# A nanobody against a Lactobacillaceae cell division protein

The target is a cell division protein from Lactobacillaceae: MEIVRQGDLIWIDAEPHAGREQGGHNPQKGNIRRPMLVISTSQYYRNTGLIIGMPITHKKYSRIDILIPLEDPKSGINGSVITYQMQNFDFQARHGKIVGKVNHHFIQQILPIAVGAFGIDL

The starting nanobody, numbered sequentially like the target: QVQLQESGGGLVQAGGSLRLSCAASGSINSDILMGWYRQAPGKQRELVAVILLVSTRYADSVKGRFTISRDNAKNTVYLQMDSLRPEDTAVYYCNAEDLFDPDFDYWGQGTQVTVSS

In silico complex, binder last:
């Protein structure tokens, strides 16, 4: 069984917006797949079958700091990580496919942003 | 479908101020990257400022002088331009891009800003 790890680049069935363009008139568009950066650990995946990831846009937006540019020539993923969105998905049920991996330095850049969304409001 | 309408351009003396507005005729949500670009005669269009959520970025040439902001209730983005210089003379364009939909990329018609020395 393939294990999903922190820093993996995946393609996964994700349908953030249901609409006619996403499958109403075109059967080939019924399963919208999107690239995602996995930020959850391999232990989380082993224990739950779930991943937590950040979606990747199709375009680089180096001009704004909450969008982190990402280029992975091996997988062909080229765009920006949307660091203010974290999505919790069942990897197998959404037909996830691992296509690449970012280096450790990139995770060190991303993970503090993700953690910054959590805390105690007092 | 979104239409963008810029306003607030005009003629101003150097050192003066202008406030540009960009009113959107469609829903603008938090996943829409809004921006101001400018094009002087004989030059390529260049970034001035962008805003996504509360994050902003400015071209180096306008930092400290220009401020981008937005009012989600009014569906409007502003560019406050202070300490204007003759080199700020250009047509200013508003842009709206959706991070998820590559076909959502709309531009206004532009508003002229002229800064006299």
């Amino acid at each position: 069984m393939e294990i999903v790890r922190q820093g993996d680049l995946i393609w996964i069935d994700a349908e953030p917006h249901a609409g006619r363009e996403q499958g109403g008139h075109n059967p080939q568009k019924g399963n919208i797949r999107r690239p995602m950066l996995v930020i959850s650990t391999s232990q989380y995946y082993r224990n739950t079958g779930l991943i937590i990831g950040m979606p990747i846009t199709h375009k680089k937006y180096s001009r704004i700091d909450i969008l982190i540019p990402l280029e992975d020539p091996k997988s062909g993923i080229n765009g920006s990580v949307i660091t203010y969105q974290m999505q919790n998905f069942d990897f197998q049920a959404r037909h996830g496919k691992i296509v690449g991996k970012v280096n450790h330095h990139f995770i060190q850049q991303i993970l503090p942003i993700a953690v910054g969304a959590f805390g105690i409001d007092l | 479908q979104v239409q963008l309408q810029e306003s607030g351009g005009g003629l101003v003396q150097a050192g003066g101020s202008l406030r540009l507005s960009c009113a959107a005729s469609g829903s603008i949500n938090s996943d829409i990257l809004m921006g101001w670009y400018r094009q002087a005669p004989g030059k390529q269009r260049e970034l001035v400022a962008v805003i996504l959520l509360v994050s902003t970025r400015y071209a180096d040439s306008v930092k400290g002088r220009f401020t981008i902001s937005r009012d989600n209730a009014k569906n409007t983005v502003y560019l406050q331009m202070d300490s204007l210089r003759p080199e700020d003379t250009a047509v200013y364009y508003c842009n709206a891009e959706d991070l998820f939909d590559p076909d959502f990329d709309y531009w206004g018609q532009g508003t002229q800003v002229t800064v006299s020395s």

All structures here are computed, and every statement about binding is a prediction drawn from a modelled interface, not a measurement.

## CDR2 and CDR3 along the target's His58–Leu67 stretch

The first mutant carries R57F and P102S. Binder Arg57, in CDR2, hydrogen-bonds to the backbone of target Ser62 and lies against target Arg63, while Pro102, in CDR3, rests on target His58. Predicted affinity is essentially unchanged, so the starting design remains the current lead. Phe57 still leans on Arg63, and Ser102 finds no lasting partner. A new backbone hydrogen bond from binder Leu99 to target Thr57 may offset the losses.

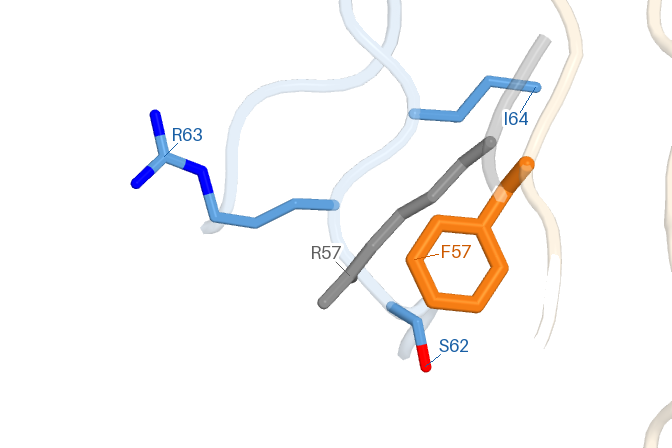
R57F near target Ser62, Arg63 and Ile64, with the old side chain gray, the new one orange and target residues blue. Dashes in these pictures mark polar contacts in a single prediction; the text follows the consensus of the predictions, so the two can differ.

Next come V50P, L99V and F100L. Binder Val50 touches target Ile64, and Leu99 nestles among target Thr57, Tyr61, Leu67 and Ile82. Its neighbor Phe100 covers target Pro55 and Ile82, with a backbone hydrogen bond to Arg34. This mutant is predicted to bind more weakly and is dropped. It has no reliable placement, but proline could distort the strand leading into CDR2, and valine may be too short for Leu99's pocket.

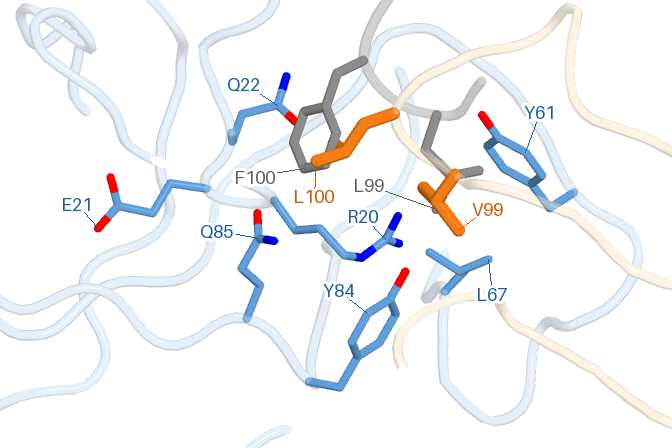
L99V and F100L, with target Gln22, Tyr61, Leu67 and Tyr84.

L33V and S55T change a CDR1 leucine that lies on target Tyr61 and a CDR2 serine that hydrogen-bonds to target Asp65 and touches Ile66. The mutant is expected to be a stronger binder and becomes the current lead. Val33 now meets target Ile64, Thr55 only grazes Ile66, and binder Arg57 gains a salt bridge to target Asp65. The smaller residue at 33 may let the loops settle differently, though neither substitution is tested alone.

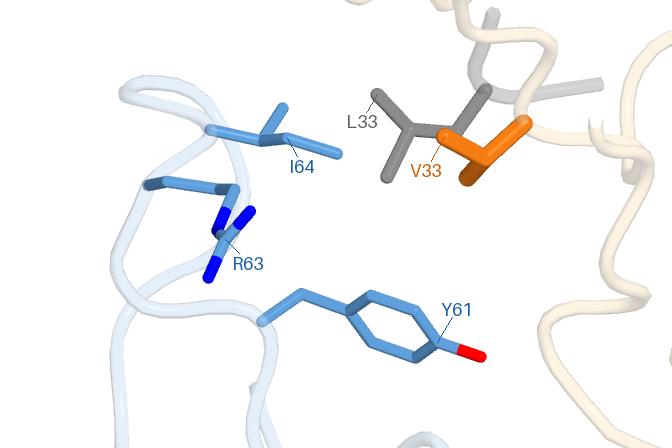
L33V beside target Tyr61, Arg63 and Ile64.

V50W and F100W put tryptophans where the binder's valine touches target Ile64 and its phenylalanine covers target Arg34, Pro55 and Ile82. Predicted binding is weaker, and the lead stands. No convincing complex emerges, plausibly because one or both indole rings are too large.

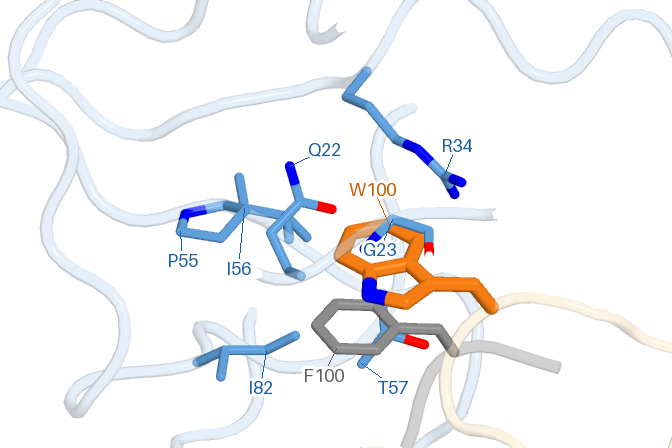
F100W with target Arg34, Pro55, Thr57 and Ile82.

E97K and L99F both fall in CDR3. Binder Glu97 forms a salt bridge with target Lys59 and a hydrogen bond with Tyr61, and Leu99 sits against target Thr57, Tyr61 and Ile82. The mutant is far less likely to bind, by the model, and is discarded. Its position is uncertain, but Lys97 would probably repel Lys59, and phenylalanine may crowd the leucine's pocket.

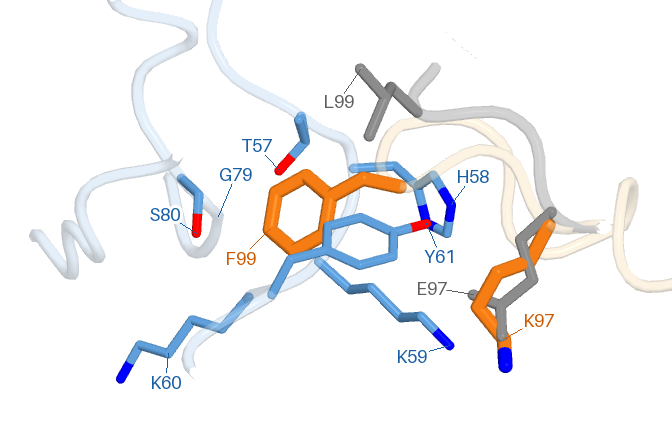
L99F and E97K laid onto the earlier design's pose, with target Thr57, His58, Lys59 and Tyr61.

## The rim near target Tyr84, Gln85 and His58

S30I, V54R and F104Y alter the binder's periphery: Ser30 just brushes target Tyr84, and Val54 and Phe104 have no persistent contact. Predicted affinity is much lower, so none is kept. The model cannot place this mutant with confidence, and the sparse original contacts do not explain the loss.

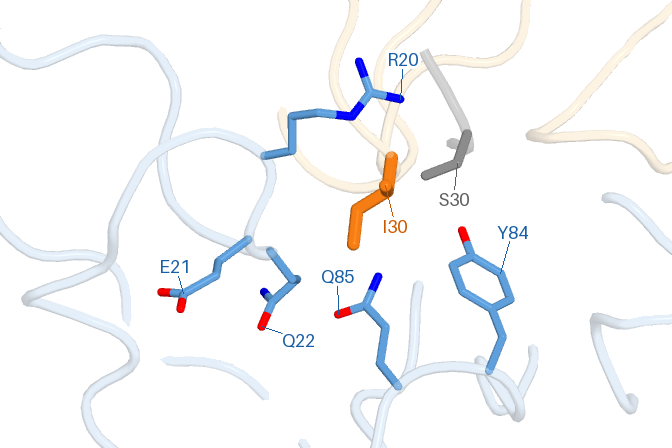
S30I near target Gln22, Tyr84 and Gln85.

The next mutant combines D31E, D101Y and P102E. Binder Asp31 hydrogen-bonds to target Gln85, while Asp101 skims target His58 and Pro102 rests on it. It is predicted to bind far more weakly and is set aside, with no dependable pose. A longer side chain at 31 might miss Gln85, or CDR3 might change shape.

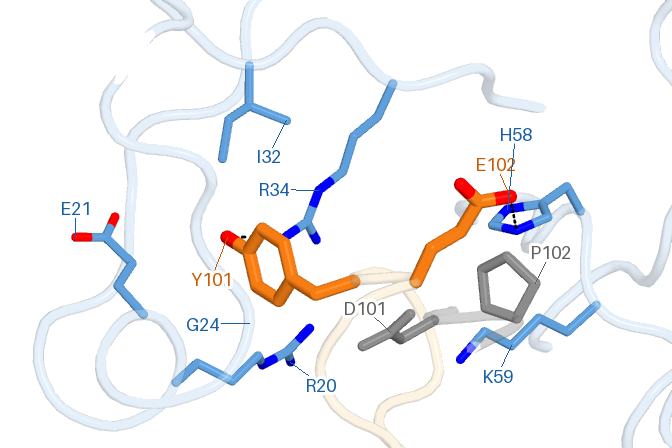
D101Y and P102E with target Arg34, His58 and Lys59.

## Around target Arg63 and Ile82

S30A and R57S shorten two binder side chains. Ser30 has only its glancing contact with target Tyr84, whereas Arg57 lies along target Arg63, hydrogen-bonds to its backbone and pairs with Asp65. The mutant is expected to be a weaker binder, leaving the lead in place. No pose is trustworthy, though serine would presumably offer neither charge nor much surface at 57.

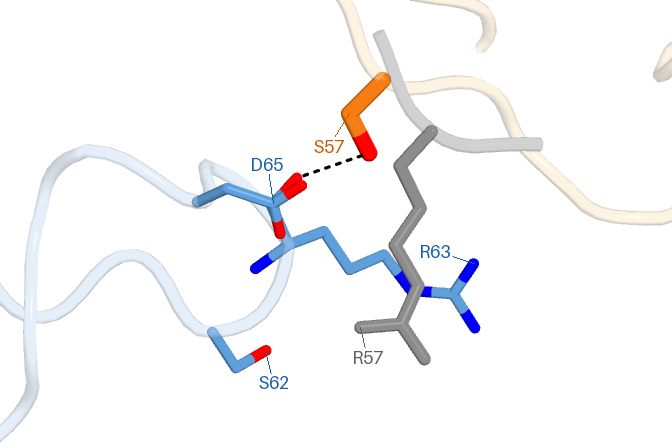
R57S beside target Ser62, Arg63 and Asp65.

R57D reverses the charge of that same arginine and comes with D98H and F100L. Binder Asp98 hydrogen-bonds through backbone to target His58 and Tyr61, and Phe100 covers target Arg34, Pro55 and Ile82. Predicted binding is stronger, and all three pass into the current lead.

Asp57 forms a salt bridge with target Arg63, so an attractive pair replaces neighboring positive charges, a plausible source of the gain. His98 keeps the bond to target His58, and Leu100 contacts target Arg34 and Ile82. Binder Val33 and Leu99 also pick up target Tyr61 and Leu67, respectively. F100L was part of the second mutant too, which suggests its companions caused that loss.

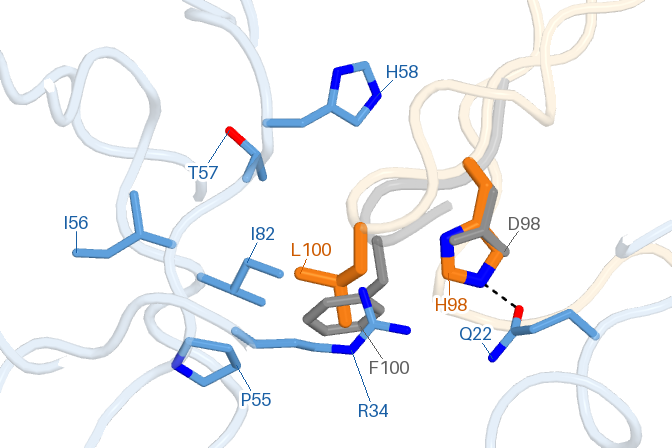
F100L and D98H, the old binder laid onto the new pose, with target Arg34, Pro55, His58 and Ile82.

## The patch around target Ile64, Ile66 and Leu67

T55S restores the binder's original serine in place of a threonine now touching target Ile64, and F104Y changes a residue with no stable contact. This mutant is predicted to bind more tightly and takes over as the current lead. Ser55 recovers the hydrogen bond to target Asp65 and the contact with Ile66, while Tyr104 stays unengaged. The serine may account for the gain, and its earlier replacement may have been carried along by L33V.

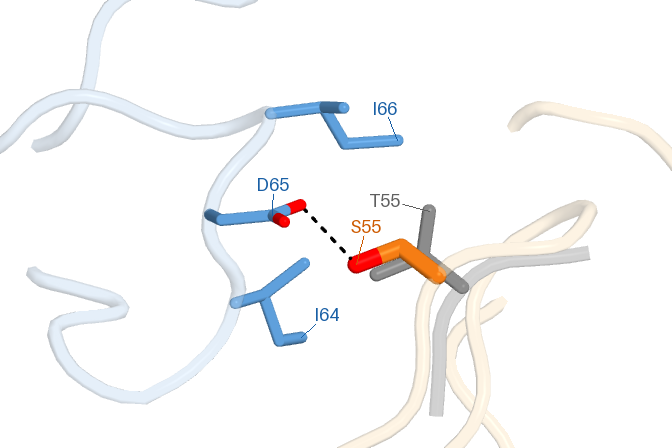
T55S with target Ile64, Asp65 and Ile66.

L53F and L100V replace two binder leucines. Leu53 lies on target Ile66 and Tyr84, and Leu100 touches target Gln22 and Ile82, its backbone bonded to Arg34. Predicted affinity is far lower, and both leucines stay. The complex is poorly defined; phenylalanine may be too bulky at 53, or valine too short at 100.

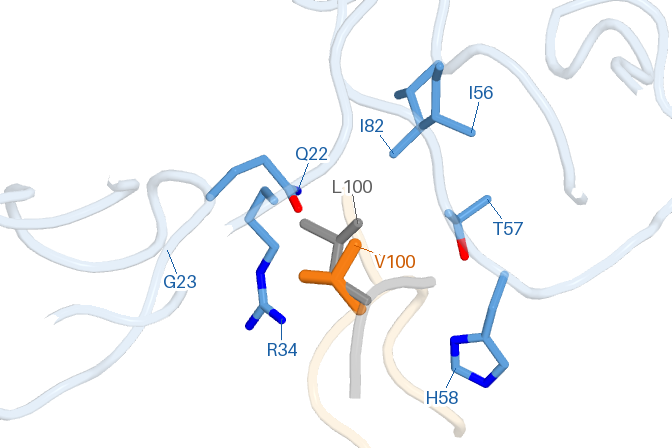
L100V near target Gln22, Arg34 and Ile82.

L52F and S55P both lie in CDR2. Binder Leu52 fits among target Ile64, Ile66, Leu67 and Tyr84, and Ser55 bonds to target Asp65. By the model, the mutant is much less likely to bind, and it is not retained. It has no credible pose, but proline lacks serine's hydroxyl and restricts the backbone, and the aromatic ring may fit poorly.

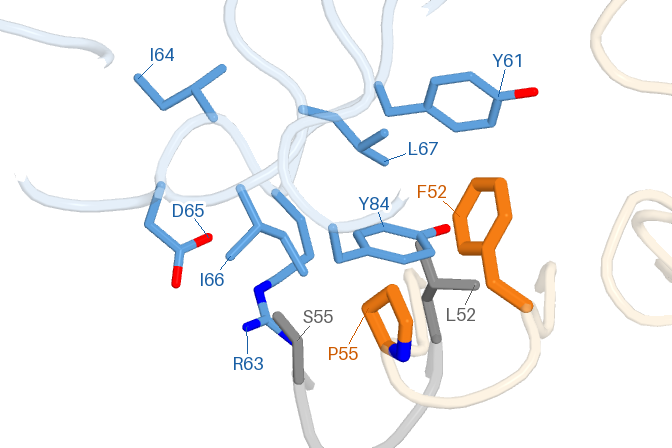
L52F and S55P with target Ile64, Asp65, Ile66, Leu67 and Tyr84.

D31N, V33T and S55D follow. Binder Asp31 bonds to target Gln85, Val33 touches target Tyr61 and Ile64, and Ser55 bonds to target Asp65. The mutant is expected to be a much weaker binder, so the lead is unchanged. Asn31 keeps its hydrogen bond, but Thr33 loses Ile64, and binder Glu97 loses its bond to Tyr61. Asp55 bonds to the target backbone at Asp65 and Ile66. Placing an acid beside Asp65 and a hydroxyl in a hydrophobic patch could both be costly.

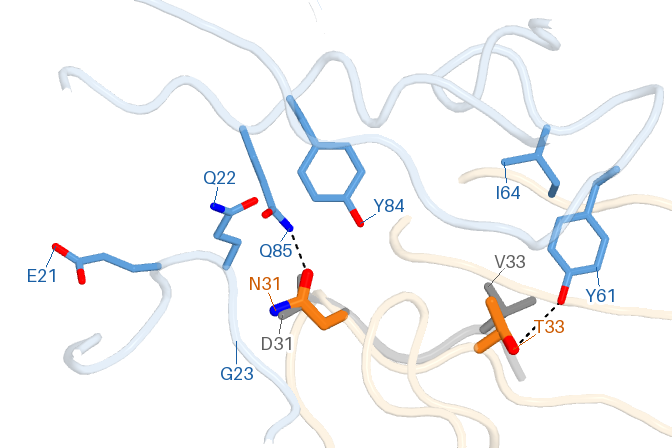
D31N and V33T with target Tyr61, Ile64, Tyr84 and Gln85.

L52Y and L99Y substitute the binder leucines that flank target Leu67, the first also touching target Ile64, Ile66 and Tyr84, the second Thr57, Tyr61 and Ile82. Predicted binding is far weaker, and neither is adopted. With no secure pose to inspect, the likeliest explanation is that tyrosine is too large or polar for one or both pockets.

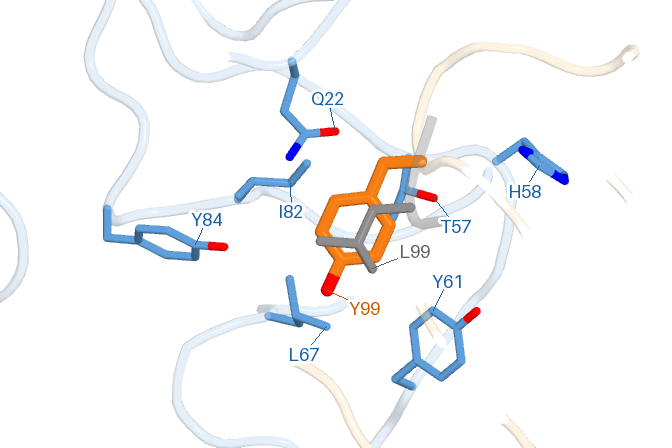
L99Y among target Thr57, Tyr61, Leu67 and Ile82.

L52F returns with S55T, again altering the binder leucine in the target's Ile64–Tyr84 pocket and the serine that meets target Asp65 and Ile66. This mutant is predicted to bind much more weakly and is rejected. Phe52 keeps the leucine's partners, and Thr55 still bonds to Asp65 but trades Ile66 for Ile64. These contacts hardly explain so large a drop. Threonine was tolerated in an earlier lead, and every mutant with an aromatic at 52 fares badly, so suspicion falls on the ring.

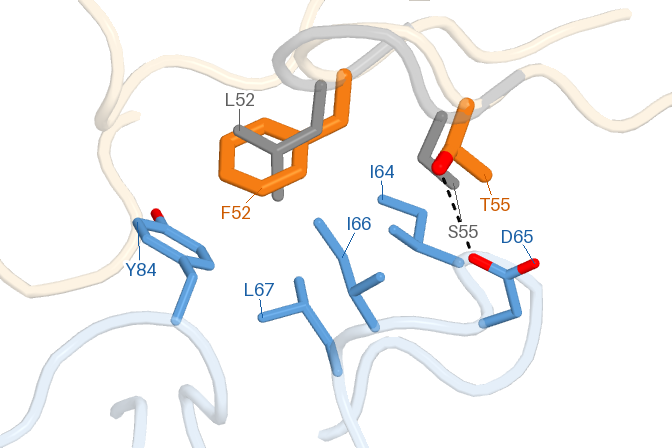
L52F and S55T beside target Ile64, Asp65, Ile66 and Tyr84.

## The edges at target Lys59 and Gln85

D31N is now combined with P102D and D105N. Binder Asp31 bonds to target Gln85, Pro102 rests on target His58, and Asp105 has no regular partner. Predicted affinity is higher, making this the current lead. Asn31 keeps Gln85, Asn105 remains free, and Asp102 adds a hydrogen bond to His58 and a salt bridge to target Lys59.

The pose shifts: binder Asp60 pairs with target Arg63, although binder Lys63 also approaches that arginine and Val33 leaves target Ile64. The new salt bridges may drive the gain, but glutamate at 102 belonged to a much poorer mutant, so an acid there is no guarantee.

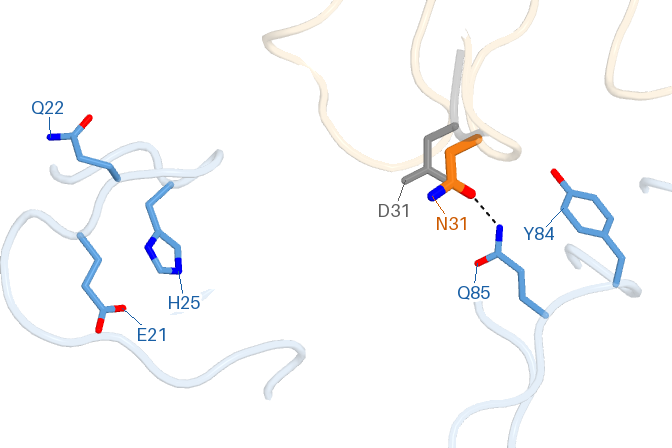
D31N near target Gln22, Tyr84 and Gln85.

## What the target asks of a binder

That last mutant is the best overall, carrying D31N, L33V, R57D, D98H, F100L, P102D, F104Y and D105N. It is predicted to bind far more tightly than the starting nanobody, with moderate confidence in the interface.

Its sequence: QVQLQESGGGLVQAGGSLRLSCAASGSINSNIVMGWYRQAPGKQRELVAVILLVSTDYADSVKGRFTISRDNAKNTVYLQMDSLRPEDTAVYYCNAEHLLDDDYNYWGQGTQVTVSS

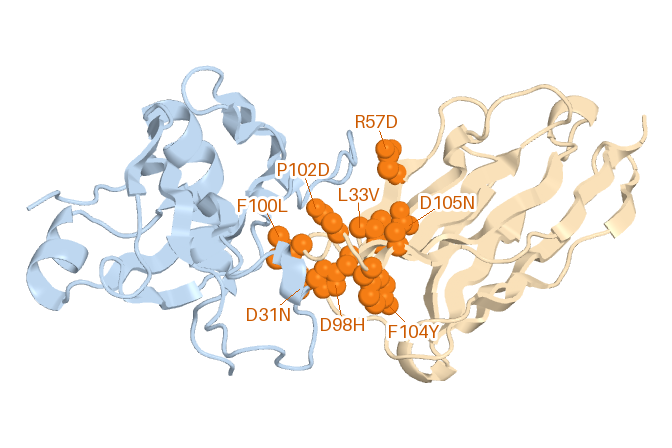
The whole final complex, target pale blue and binder pale orange, with side chains that differ from the start as orange spheres.

The predictions favor a core of medium-sized aliphatic side chains. Binder Leu52 and Leu53 cover target Ile66 and Tyr84, Leu99 fits among target Thr57, Tyr61, Leu67 and Ile82, and Leu100 lies over target Arg34, Pro55 and Ile82. Binder Val33 and Val50 support them at target Tyr61.

Around this core, the model prefers acids facing the target's basic loop: binder Asp57 and Asp60 at target Arg63, and Glu97 and Asp102 at target Lys59. Small hydrogen-bonding residues suit the edges, with binder Ser55 at target Asp65 and Asn31 or Asp31 at target Gln85.

The predictions argue against aromatics at binder positions 52, 53 and 99, tryptophan at 50 or 100, valine at 99 or 100, proline at 50 or 55, an acid at 55 and lysine at 97. Each was tested only alongside other substitutions, so these cautions remain inferences.